Q: What surface of the target does this binder cover?

A: A largely hydrophobic patch, made of a helical stretch and the loop and strand that follow it, on a stress responsive A/B barrel domain from Lewinellaceae. The binder is a nanobody. Every structure and effect on binding described here is computed rather than measured.

Q: The target sequence is: MSNAPTPGMIHTVYFWLKPSLSEEERADFVRGAEQLGTVPEVLHFYGGAPAATESRDVTDHSFDYSIHLFFENEAAQLAYQLHPIHLKFVDEQAAKFAVVKVFDSKA

The starting nanobody is: QVQLQESGGGLVQAGGSLRLSCTTSGFISSFFADSWFRQAPGEEREFVGEIEIGDGRTRYADSVKGRFTISRDNAKNTFYLQMNSLKTEDTAVYYCARGWAFLSPEVRRRAPRPWGQGTQVTVSS

Here is the predicted structure of the unmutated complex.
């Protein structure tokens, strides 16, 4: 634990899924997304649907699911993108996406 | 399954023009980007340019900007690489590819997949 690399960047993705998906297809998306946290380069993984916080002008609860992944640096994030687990997620799930937004920030 | 077929390669003099075609079939998504890559003998395959299906946005490698243009004919399920002001260093086998636009060209170039035979472009001085 104390020997883990310090996070240098945060990779955040918000997903809006196609409205036509069944509950089973939506649950399968969640199971697939949670597997992304098992990629060795991922220091921390958090995923979730919109929280039930109060709606305000600046809140956006319209997404279906978000993921938040911490990496040591940009090179680690690229290695994650090339990893078979990530490529499998894309192959299995990308047809379900209606909108995807990626936010990469320094940590 | 998506299938892609390149055509239009050939021999051309430096300064000349050539248009490559890539016909596509199968599933289509607004999240696809259709791209051209090329590989010269003894070199790594390199990104040439792409067109995003959803919004028509194009991107080009610096080495071809201003000389090459990608366009798409949705009615024919075909996209094109118009190559103008050709140089001898443009000599290569050209490959078309379809990928998810949210993956970078670097990821798409390096990800495992079968590549086709491509189409040879030879630029003579």
């Amino acid at each position: 634990m104390s020997n883990a690399p310090t996070p240098g960047m945060i990779h955040t993705v918000y997903f809006w899924l196609k409205p036509s998906l069944s509950e089973e297809e939506r649950a399968d998306f969640v199971r697939g997304a949670e597997q992304l946290g098992t990629v060795p380069e991922v220091l921390h993984f958090y995923g979730g649907a919109p929280a039930a916080t109060e709606s305000r002008d600046v809140t956006d609860h319209s997404f279906d699911y978000s993921i938040h992944l911490f990496f040591e640096n940009e090179a680690a994030q690229l290695a994650y993108q090339l990893h078979p687990i990530h490529l499998k997620f894309v192959d299995e799930q990308a047809a379900k996406f209606a909108v995807v937004k990626v936010f990469d920030s320094k940590a | 399954q998506v299938q892609l077929q390149e055509s239009g390669g050939g021999l051309v003099q430096a300064g000349g023009s050539l248009r490559l075609s890539c016909t596509t079939s199968g599933f289509i998504s607004s999240f696809f980007a259709d791209s051209w890559f090329r590989q010269a003998p003894g070199e790594e395959r390199e990104f040439v340019g792409e067109i995003e299906i959803g919004d028509g946005r194009t991107r080009y490698a610096d080495s071809v900007k201003g000389r090459f243009t990608i366009s798409r004919d949705n009615a024919k399920n075909t996209f094109y690489l118009q190559m103008n002001s050709l140089k001898t260093e443009d000599t290569a086998v050209y490959y078309c590819a379809r990928g998810w636009a949210f993956l970078s060209p670097e990821v798409r170039r390096r990800a495992p997949r079968p590549w086709g035979q491509g189409t040879q472009v030879t630029v003579s001085s």

Numbering straight along each chain, with no antibody scheme, where do they meet?

A: Mostly at the binder's CDR3. Its W100 and F102 both lie against target V90 and A94, and F102 also reaches target F97. Binder L103 meets target V90, binder V107 meets target Q81 and L82, binder R110 rests on target L82, and binder A111 touches target L87. From CDR1, F31 covers target F97, A98 and V99.

Q: Does the binder mutation W100M damage the interface?

A: Yes, predicted binding suffers. Tryptophan lays a broad ring against target V90 and A94, which a thin, flexible methionine may struggle to replace. The candidate cannot be placed reliably on the target, so its new contacts are unknown.

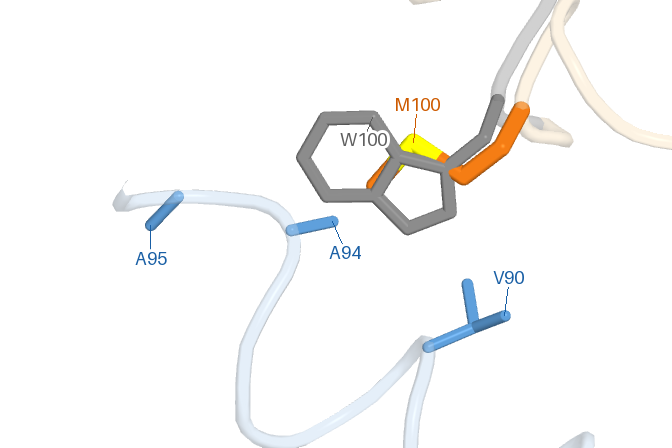
W100M near target V90, A94 and A95, with the old side chain gray, the new one orange and target residues blue. In every panel, a dashed line is a polar contact in that particular model; the text goes by what most predictions agree on, which may be fewer bonds.

Q: Does R110M make a better or a worse binder?

A: A worse one, by prediction. Methionine rests on target L82 as arginine does, while giving up the positive charge. Since that contact survives, the contacts do not explain the drop.

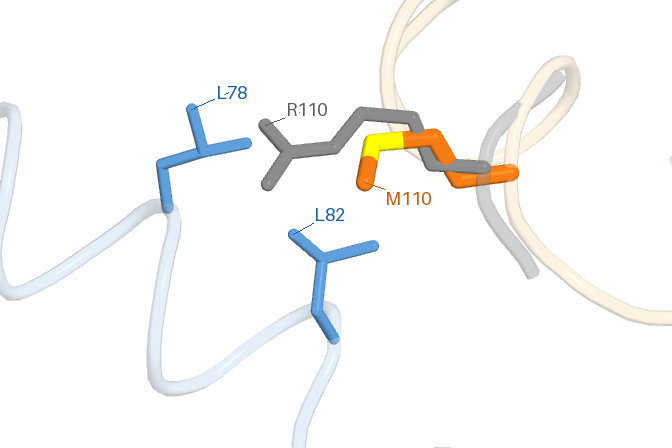
R110M beside target L78 and L82.

Q: Relative to the baseline, is the F102W candidate tighter or looser?

A: It is predicted to be far looser. Phenylalanine sits among target V90, A94 and F97, whereas the tryptophan candidate has no dependable modelled placement. The larger double ring may be too bulky for that space.

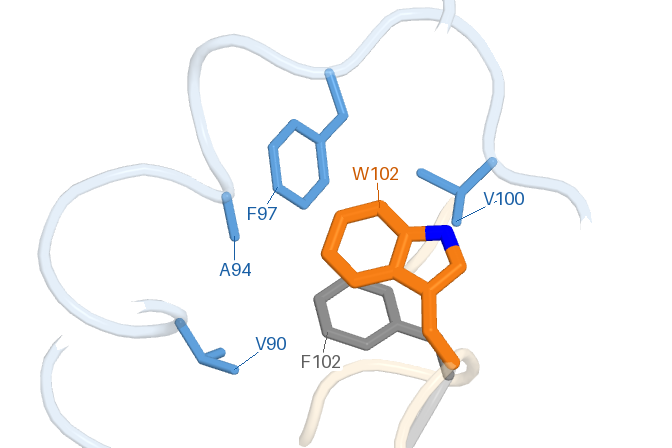
F102W with target V90, A94, F97 and V100.

Q: Would ordering R110V give me a better binder?

A: No, an equivalent one is expected, so the starting design remains the baseline. The short, branched valine only grazes target L82, where arginine lies against it. Close contact with that leucine therefore seems not to be essential at this position.

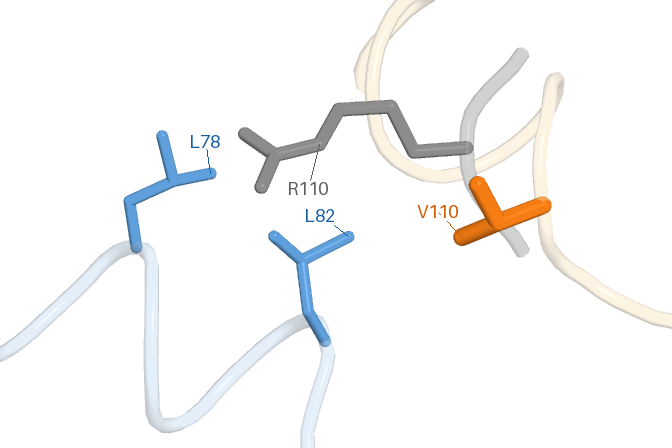
R110V beside target L78 and L82.

Q: Does F31V harm the interface?

A: No, it is predicted to benefit binding, and it becomes the baseline. In CDR1, valine keeps the contact with target F97 but gives up A98 and V99. Elsewhere, binder F102 gains target V100, and binder S104 forms a backbone hydrogen bond to target Q81. Removing the bulky ring may let CDR3 settle more favorably.

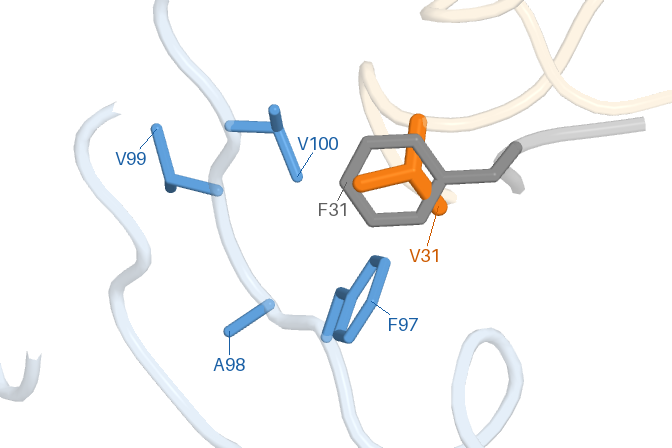
F31V with target F97, A98, V99 and V100.

Q: Is the binder better or worse with E52N?

A: Worse, in the prediction. Neither glutamate nor the shorter, neutral asparagine holds a contact with the target from this CDR2 position, yet binder V31 loses touch with target F97. That suggests an indirect effect, perhaps on how the neighboring loop sits.

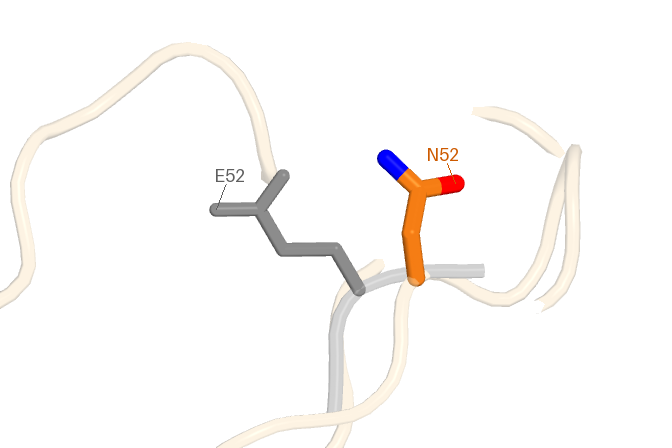
E52N, with no target residue close enough to draw.

Q: Does V31L bind more tightly or more loosely than the baseline?

A: More tightly, as modelled, and this candidate is the new baseline. Leucine touches target F97 just as valine does. Binder A111 regains target L87, while the hydrogen bond from binder S104 to target Q81 disappears. Leucine may offer a useful compromise, with more reach than valine and without phenylalanine's rigid ring.

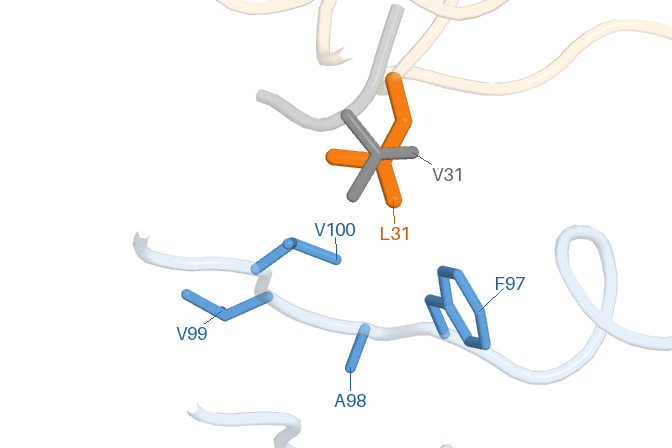
V31L with target F97, A98, V99 and V100.

Q: Would L103Y give me a better binder than I have now?

A: No, a worse one is predicted. Tyrosine keeps leucine's contact with target V90 and adds H86. However, binder W100 loses target A95, binder F102 loses target V100, and binder A111 loses target L87. The larger ring plausibly gains its neighbor by displacing other parts of CDR3.

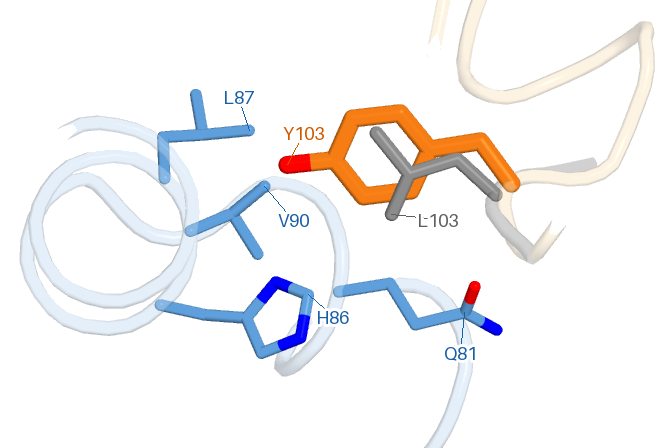
L103Y among target Q81, H86, L87 and V90.

Q: Is R57S damaging to the interface?

A: No, predicted binding holds, and the baseline stays. Neither arginine nor serine engages the target steadily from this CDR2 position, which may be why shedding a long, charged side chain matters little.

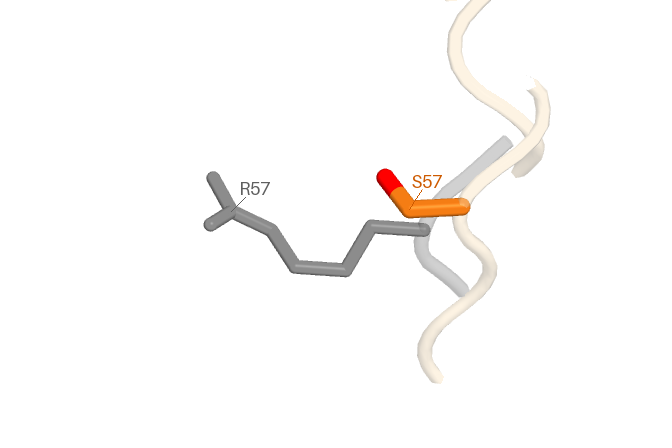
R57S, with no target residue near enough to show.

Q: Does S30E turn this into a better or a worse binder?

A: Neither; it is computed to be comparable and is not kept. Although next to binder L31 in CDR1, this position makes no lasting target contact before or after, so the added negative charge has no evident partner.

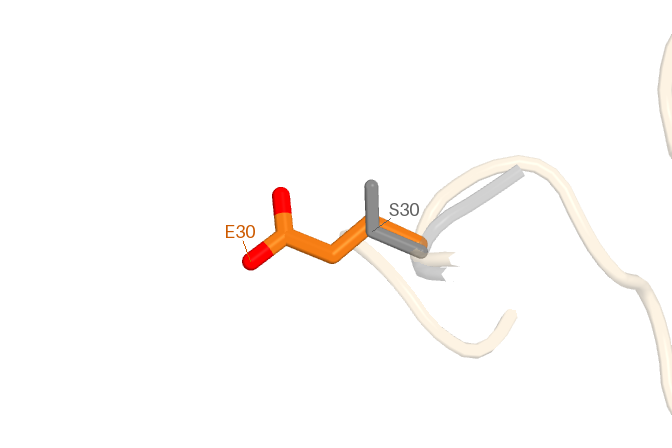
S30E, with no target residue within drawing distance.

Q: Is the I28T candidate tighter or looser than the baseline?

A: Neither; predicted affinity about matches, and the baseline is unchanged. Hydrophobic isoleucine and the more polar threonine both lack a steady target contact, so this CDR1 side chain appears peripheral to the interface.

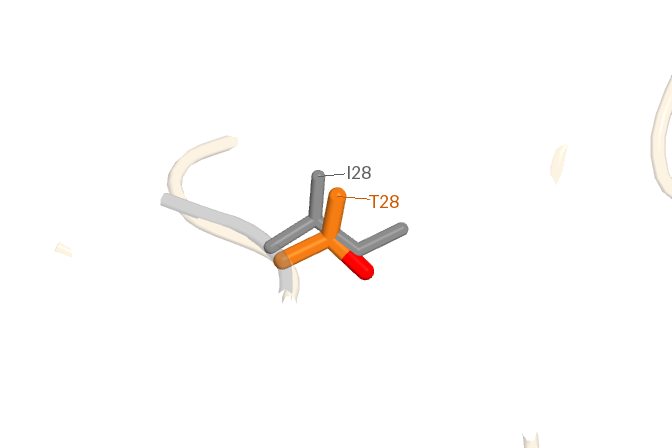
I28T, with no target residue close enough to appear.

Q: Would ordering A111I get me an improvement?

A: No, the prediction is an equivalent binder, so alanine stays. Both side chains touch target L87 from CDR3. There seems to be room for the bigger isoleucine, but no reward for its extra hydrophobic surface.

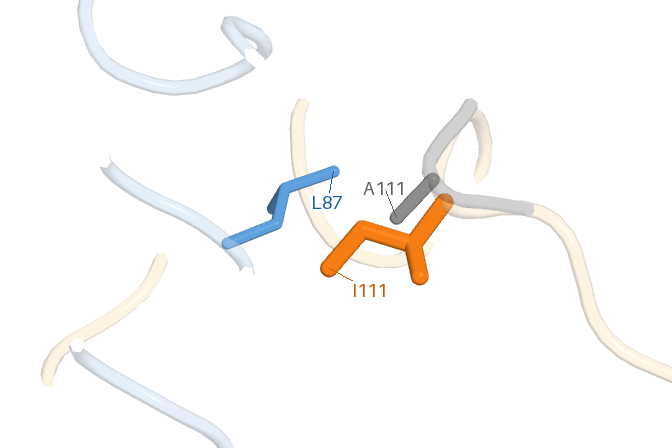
A111I beside target L87.

Q: On the present baseline, with L31, does W100M damage the interface?

A: Yes, predicted binding suffers greatly. Tryptophan here spans target V90, A94 and A95, while methionine retains only A94. Binder F102 also loses target A94. The broad ring probably both covers the helix and helps hold its aromatic neighbor in place.

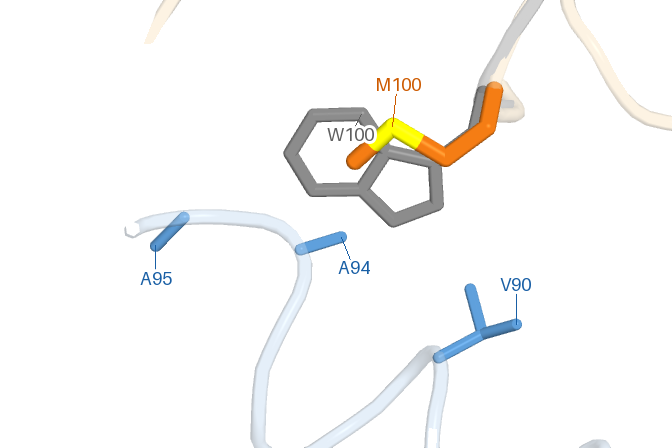
W100M with target V90, A94 and A95.

Q: Does R110Y leave the binder better or worse?

A: Worse, as computed. Tyrosine takes over arginine's contact with target L82, so the contacts leave the decline unexplained. As with methionine, simply offering that leucine a nonpolar surface appears insufficient.

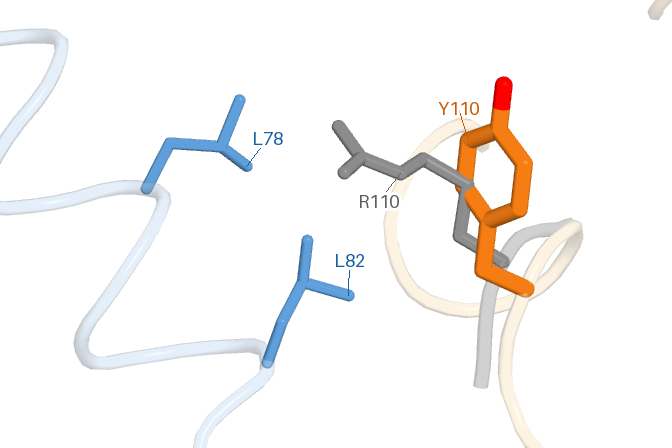
R110Y beside target L78 and L82.

Q: Against the baseline, is R110N tighter or looser?

A: Looser, the prediction says. The short, polar asparagine only brushes target L82, and binder A111 loses target L87. Valine is tolerated on the starting design with similarly faint contact, so the cost may lie in asparagine's polarity or in disturbance of the neighboring residue.

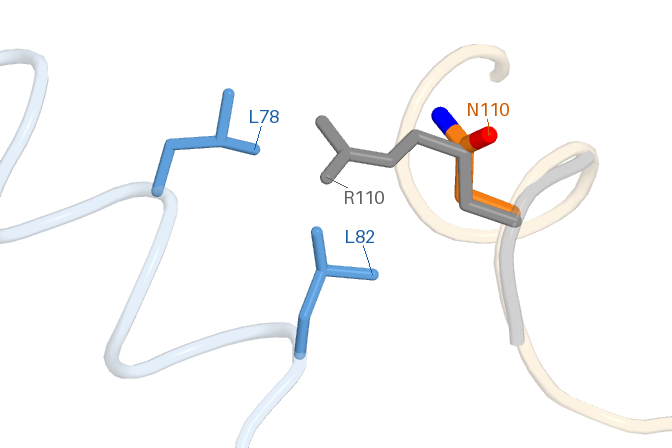
R110N beside target L78 and L82.

Q: Would ordering R110G give me a better binder?

A: No, a far worse one is expected. With no side chain, glycine gives up the contact with target L82, and binder A111 again parts from target L87. Glycine also frees the backbone, which may unsettle this stretch of CDR3.

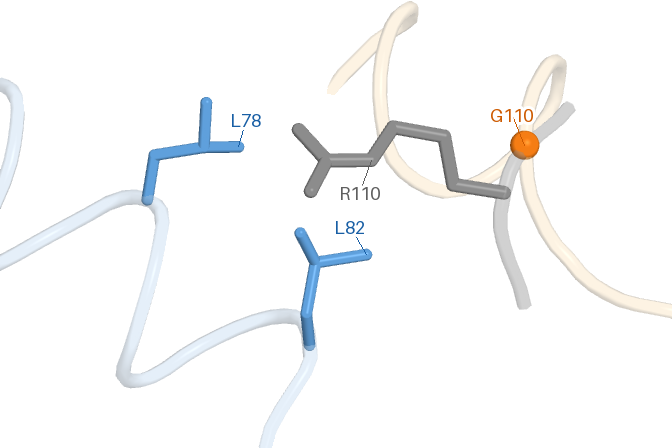
R110G beside target L78 and L82.

Q: Does V107I hurt the interface?

A: Yes, modelled binding weakens. Isoleucine keeps valine's contacts with target Q81 and L82 and also reaches L78. Its extra carbon might crowd CDR3 against the helix, though the contacts alone do not show why it fares worse.

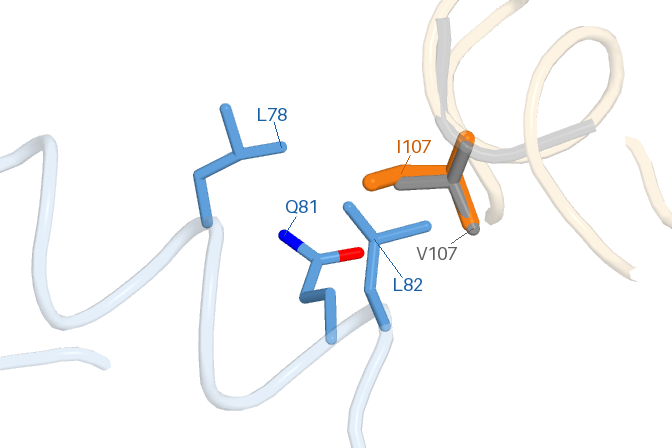
V107I with target L78, Q81 and L82.

Q: Which design comes out best overall?

A: The baseline reached through F31V and then V31L, which differs from the start only by F31L. It is predicted to bind far better than the starting design, with moderate confidence in the modelled interface.

Its sequence is: QVQLQESGGGLVQAGGSLRLSCTTSGFISSLFADSWFRQAPGEEREFVGEIEIGDGRTRYADSVKGRFTISRDNAKNTFYLQMNSLKTEDTAVYYCARGWAFLSPEVRRRAPRPWGQGTQVTVSS

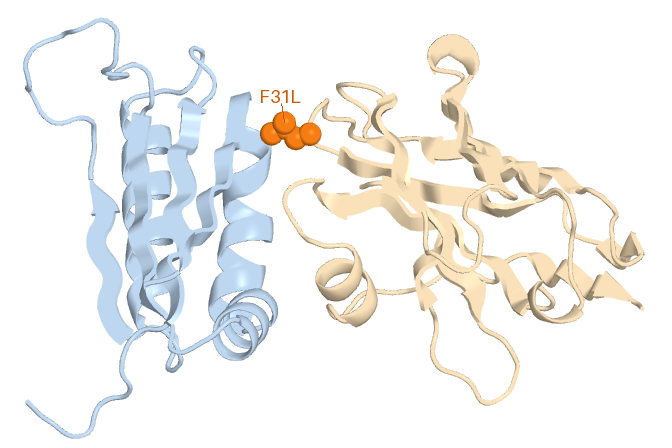
The whole final complex, with the target pale blue, the binder pale orange and the F31L side chain as orange spheres.

Q: What does this target want from a binder?

A: The predictions favor a closely fitted hydrophobic surface, supplied mainly by CDR3. At its center are a tryptophan at binder position 100, across target V90, A94 and A95, and a phenylalanine at 102, against target V90, A94, F97 and V100. Modest aliphatic side chains suit the surroundings: binder L103 on target V90, binder V107 on target Q81 and L82, and alanine or isoleucine at 111 on target L87.

In CDR1, position 31 faces target F97, and the predicted preference is leucine, then valine, then phenylalanine. Binder F27 meets target A95 and binder E106 meets target L78, but no candidate tests either. At binder position 110, beside target L82, the predictions favor keeping arginine, with valine comparable on the starting design and methionine, tyrosine, asparagine and especially glycine worse.

They argue against thinning binder W100 to methionine, against the added bulk of F102W, L103Y and V107I, and against E52N despite its lack of direct contact. I28T, S30E and R57S make little predicted difference. Touching more of the target is a poor guide here: the favored side chains seem to be those that let the rest of the interface stay seated.